Mutations in a minibinder against a Vibrio DUF3024 domain-containing protein

A tryptophan on a strand stood out in the binding site of this Vibrio DUF3024 domain-containing protein, a site otherwise built mostly from helices and loops. The binder was a 66-residue minibinder with two helices. All structures were computed, and each verdict on whether a mutation helped, hurt or left binding alone came from calculation rather than measurement.

Target sequence: MSNSKPYYIYMASRCAINDFEVIGLEPMIVEFIRFGVTMSLVSLLQKQVETRAEAICRHRNQSMPTELGKADFESILNGVIFFNQHYLLDSSHFDYTSPVAKVYWDETAQSWLLFMIDDQNDEQWLAYPYLSQSQDLTAIMREIDKDPKDLFW

Starting binder: NDEDDDEEEDEENERMLMILIKLERMLEEFIKRIDKSDPEAIALAAKVAKFLIEMSKKLLERMDNQ

The binder's first helix ran past target Trp105 and along a hydrophobic patch formed by Leu41, Leu44 and Leu45, with its acidic end near target Arg52 and Arg142. The second helix lay against target Val37, Leu44 and Lys47. Each mutant was made from, and compared with, the best design so far, called the reference.

The first mutant had aspartate in place of Glu14. This binder glutamate formed a salt bridge with target Arg52, packed against Gln48 and Leu137, and hydrogen-bonded to the side chain and backbone of Thr138, close to the like-charged Asp136. Predicted binding was reduced. Aspartate kept the salt bridge and hydrogen-bonded to Gln48, but lost Leu137 and Thr138. Being one carbon shorter, it probably could not span both parts of the site.

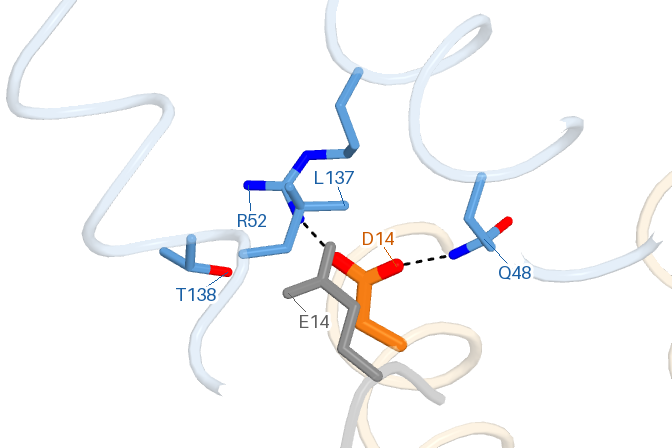
Aspartate in place of binder Glu14 near target Gln48, Arg52, Leu137 and Thr138, with the old side chain gray, the new one orange and target residues blue. Dashes in these pictures mark polar contacts in a single prediction; the text counts only contacts that most of the models share.

Asparagine in place of Glu14 was then combined with valine in place of Leu17, which lay against target Leu44, Leu45 and Gln48. The mutant scored far below the reference. Asparagine retained only a hydrogen bond to Gln48. Valine touched the same residues as leucine had, but binder Met18 and Leu20 lost target Trp105 and Leu41, respectively. The missing charge and the smaller hydrophobic side chain could both have contributed.

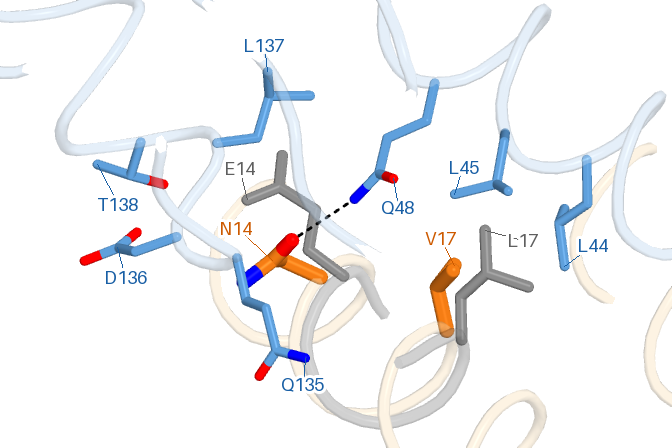
Asparagine in place of binder Glu14 and valine in place of Leu17, with target Leu44, Leu45, Gln48 and Gln135 through Thr138.

Binder Asn13 made a backbone hydrogen bond to target Gln48. Tyrosine in place of Asn13 was expected to reduce affinity sharply, and the binder could no longer be placed reliably. A backbone bond need not depend on the side chain, so the contacts gave no clear explanation, although the ring may have been too bulky.

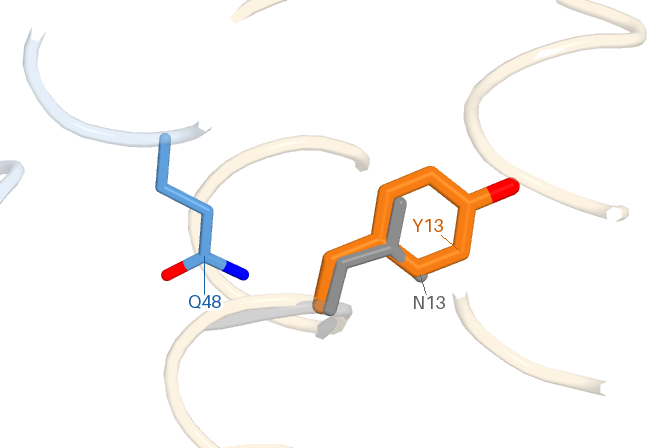
Tyrosine in place of binder Asn13, overlaid on the earlier design's pose beside target Gln48.

On the second helix, valine in place of Leu52 changed a residue that rested on target Val37. This mutant scored below the reference. Valine touched target Leu41 instead, while binder Leu20 and Ile21 lost their contact with that leucine and binder Glu24 lost its salt bridge to target Arg34. The shorter, beta-branched side chain appeared to upset how the two helices shared this surface.

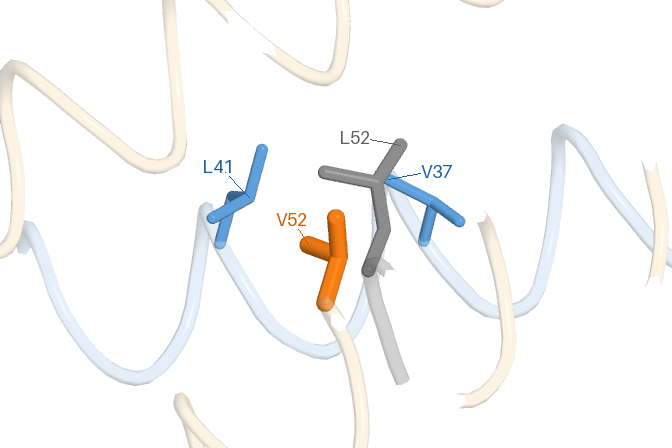
Valine in place of binder Leu52, with target Val37 and Leu41.

Glycine in place of Leu20 removed a binder side chain that covered target Leu41. Predicted binding was greatly reduced, and no dependable model of the complex emerged. Glycine offers no side chain to bury and tends to destabilize helices, so both the interface and the binder's fold may have suffered.

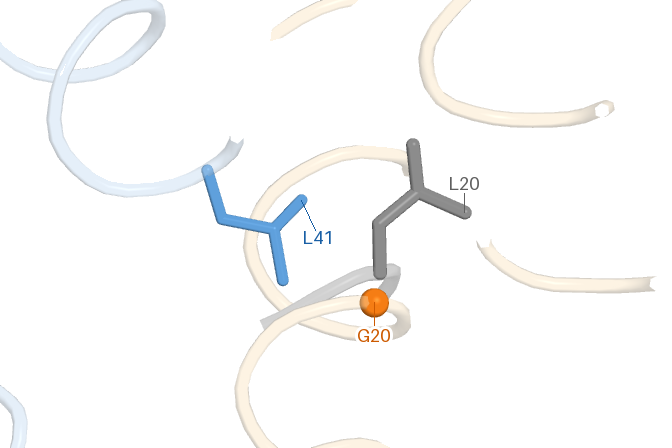
Glycine in place of binder Leu20, with target Leu41.

Another mutant carried threonine in place of Arg25 and histidine in place of Lys50. The arginine had leaned on target Gln110, and the lysine had only grazed target Asn18. Predicted binding was essentially unchanged, and the mutations were not kept. Threonine hydrogen-bonded to Gln110, and histidine brushed target Ile17. One light contact seemed to have been traded for another at each position.

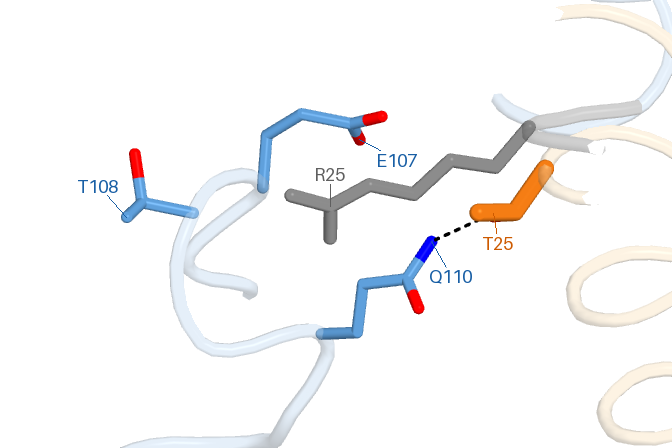
Threonine in place of binder Arg25, with target Glu107, Thr108 and Gln110.

Phenylalanine in place of Leu52 put an aromatic ring at the binder's contact with target Val37. The result scored far below the reference. The ring reached target Ser40 and Leu41 as well as Val37, but the binder shifted, and its Glu7 and Glu11 lost their salt bridges to target Arg142. The extra bulk probably displaced the binder at the expense of distant contacts.

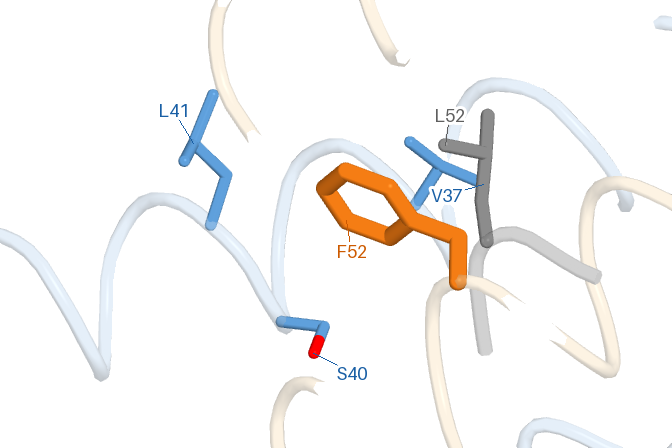
Phenylalanine in place of binder Leu52, with target Val37, Ser40 and Leu41.

Lysine in place of Ser37 altered a residue in the binder's loop that had no lasting contact with the target. Predicted binding was improved, and this mutant became the reference. The lysine made no lasting contact either, so the contacts did not explain the gain.

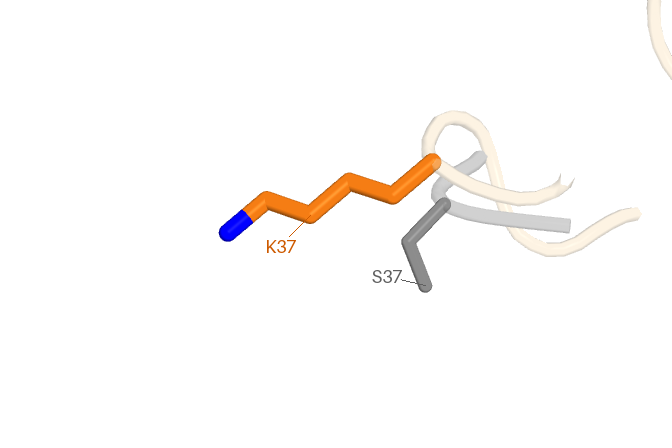
Lysine in place of binder Ser37, with no target residue near enough to be drawn.

Glutamate in place of Asp6 came together with valine in place of Ala49. The aspartate had no persistent partner, and the alanine only skimmed target Ile33 and Val37. The pair was expected to enhance affinity, and both joined Lys37 in the new reference. Glu6 formed a salt bridge with target Arg58, and Val49 packed against target Ile33 and Arg34. Meanwhile, binder Ile31 lost Arg34, and binder Glu11 lost its bridge to target Arg142 and lay near Asp136. Longer reach and fuller packing were both plausible benefits, but neither mutation was tested alone.

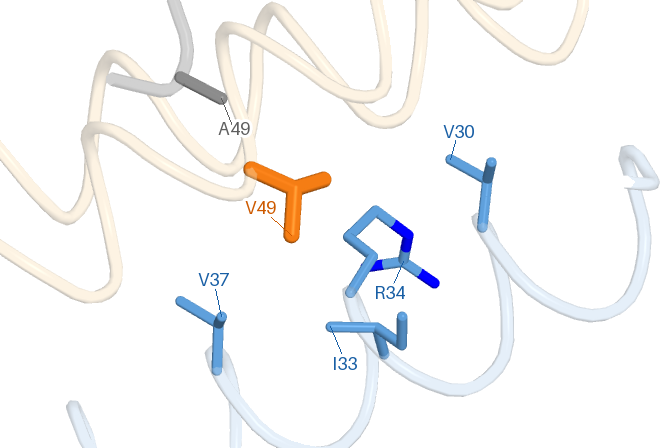
Valine in place of binder Ala49, with target Val30, Ile33, Arg34 and Val37.

In this reference, binder Lys50 lay against target Phe20. Methionine in place of Lys50 left predicted binding about the same and was not adopted. It touched target Ala16 instead, suggesting that the lysine's charge mattered little here.

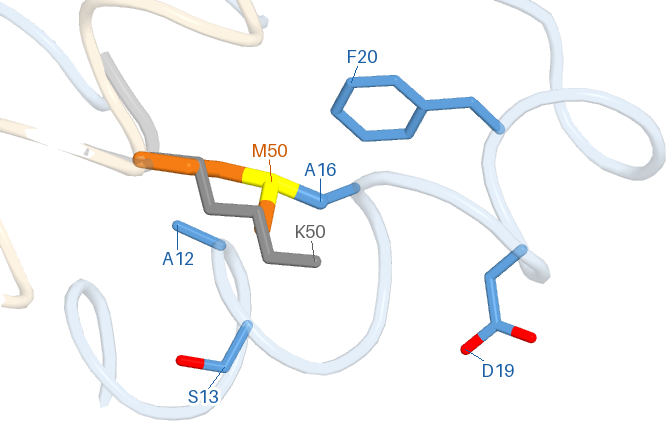
Methionine in place of binder Lys50, with target Ala12, Ser13, Ala16, Asp19 and Phe20.

Isoleucine in place of Leu17 was paired with serine in place of Leu60. Leu17 now touched target Leu41 along with Leu44, Leu45 and Gln48, while Leu60 lay on target Leu44 and Lys47. A large drop in affinity was predicted. Isoleucine missed Leu41, and serine exchanged its packing for a hydrogen bond to Lys47. Either mutation could have left the leucine patch less well covered.

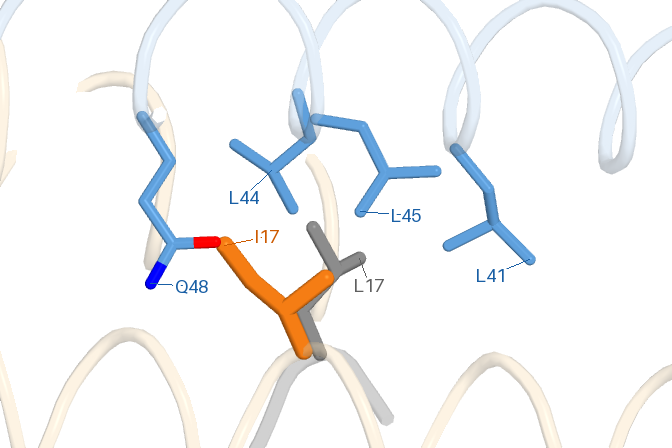
Isoleucine in place of binder Leu17, with target Leu41, Leu44, Leu45 and Gln48.

Aspartate in place of Leu17 brought a charge to the binder position facing those three target leucines. It scored far below the reference, and the binding arrangement became uncertain. Burying a carboxylate among hydrophobic side chains strips away its water with little in return, which was the likely cost.

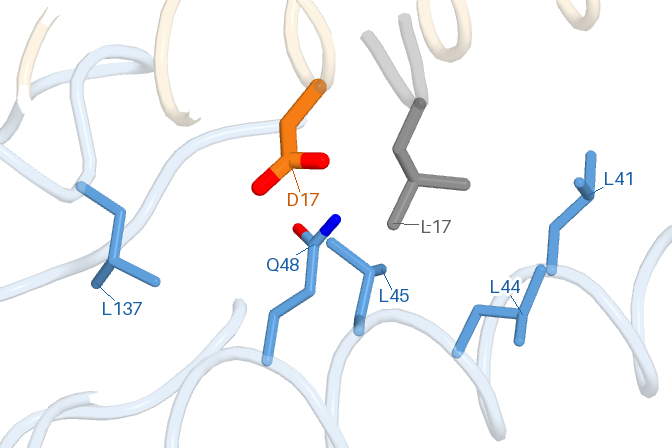
Aspartate in place of binder Leu17, overlaid on the earlier design's pose with target Leu41, Leu44, Leu45, Gln48 and Leu137.

Glycine in place of Glu14 was tried with leucine in place of Ala45. The glutamate still linked target Gln48 and Arg52 to Leu137 and Thr138, whereas the alanine scarcely reached target Val30. Predicted binding was much reduced. Leucine packed against Val30, but glycine kept only a faint contact with Gln48. Given the aspartate result, losing the glutamate was the likelier cause, though the leucine's own effect remained unknown.

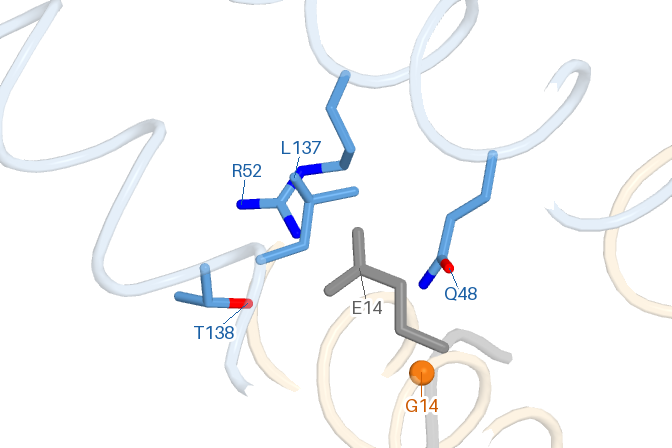
Glycine in place of binder Glu14, with target Gln48, Arg52, Leu137 and Thr138.

Isoleucine in place of Leu52 kept the size of the side chain on target Val37 but moved its branch point. This was expected to reduce affinity. Isoleucine touched both Val37 and Leu41, while binder Glu6 lost target Arg58 and binder Val49 lost target Arg34. Smaller, larger and equal-sized replacements had all touched Leu41 and all scored below leucine, suggesting that its particular shape seated the binder best.

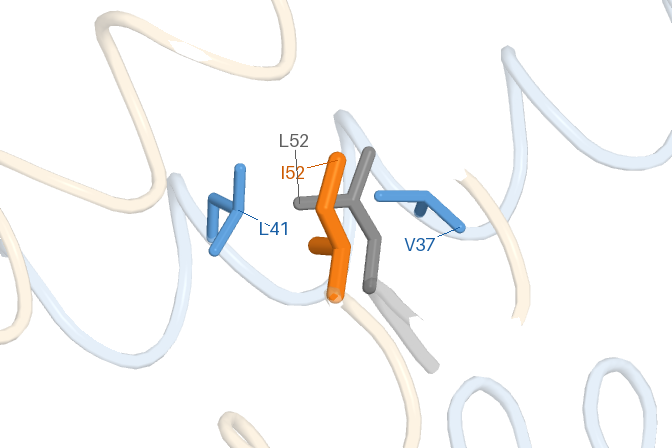
Isoleucine in place of binder Leu52, with target Val37 and Leu41.

Aspartate in place of Glu7 shortened a binder side chain that now bridged target Arg52 and Arg142. The mutant scored below the reference. Aspartate held only Arg52, and binder Glu11 took up Arg142. That exchange apparently did not make up for a single glutamate long enough to reach both arginines.

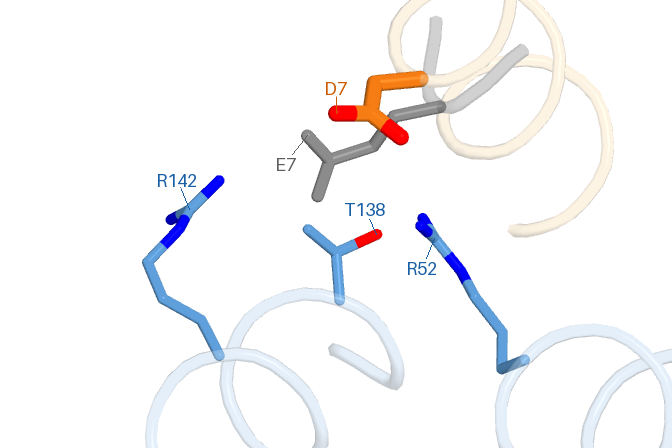
Aspartate in place of binder Glu7, with target Arg52, Thr138 and Arg142.

Isoleucine in place of Glu11 accompanied leucine in place of Ile21. The glutamate sat on target Thr138 near the like-charged Asp136, and Ile21 nestled among target Leu41, Leu45 and Trp105. Predicted binding hardly moved, so the reference stayed. Both new side chains kept the old packing partners, and removing the charge near Asp136 brought no evident gain. Both positions seemed tolerant, unless opposite effects had cancelled.

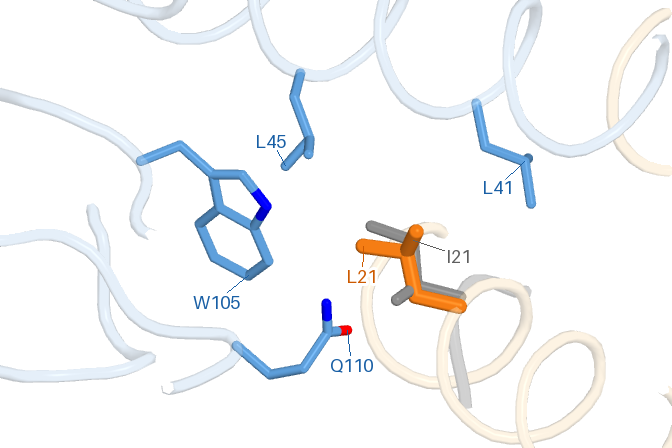
Leucine in place of binder Ile21, with target Leu41, Leu45, Trp105 and Gln110.

Leucine in place of Ile21 was also combined with isoleucine in place of Leu17, swapping two binder residues that shared target Leu41 and Leu45. Predicted binding fell steeply. Leu21 kept the old partners, but Ile17 again missed Leu41. Binder Glu7 also lost target Arg52, and binder Asn13 lost its bond to target Gln48. Since Leu21 had been tolerated in the preceding pair, Ile17 was the stronger suspect, although it was never tested alone.

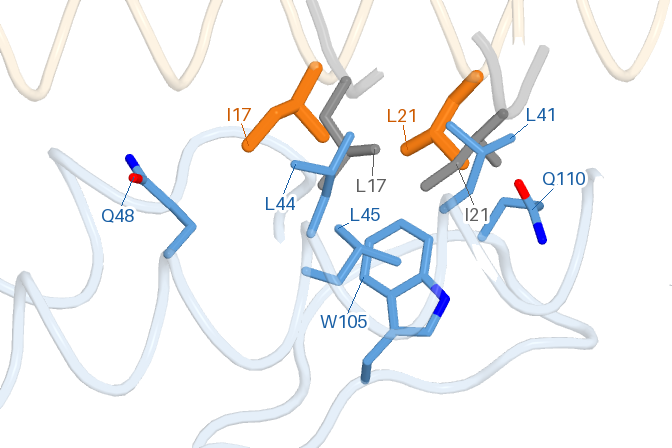
Leucine in place of binder Ile21 and isoleucine in place of Leu17, with target Leu41, Leu44, Leu45, Gln48, Trp105 and Gln110.

The best design overall carried glutamate in place of Asp6, lysine in place of Ser37 and valine in place of Ala49. It scored above the starting binder, and its interface was predicted with confidence.

Final binder: NDEDDEEEEDEENERMLMILIKLERMLEEFIKRIDKKDPEAIALAAKVVKFLIEMSKKLLERMDNQ

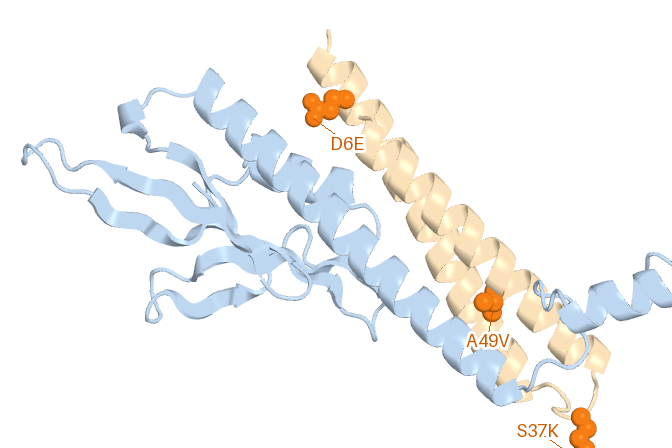
The whole final complex, with the target pale blue, the binder pale orange and the side chains that differ from the start as orange spheres.

The predictions favored a closely fitted hydrophobic center, with binder Leu17 and Leu20 on the target's leucine patch, binder Leu52 on target Val37, and isoleucine or probably leucine at binder position 21 beside target Trp105. Next to this center they favored the full length of glutamate, with binder Glu14 joining target Arg52 to Thr138 and binder Glu7 spanning target Arg52 and Arg142. Binder Lys37 was favored for no clear reason, and Glu6 and Val49 were supported only as a pair. Binder positions 11, 25 and 50 looked the most open to change. The predictions argued against shortening Glu7 or Glu14, putting tyrosine at position 13 or glycine at 20, burying a charge at 17, using a beta-branched residue at 52 or probably at 17, and enlarging Leu52 to an aromatic ring.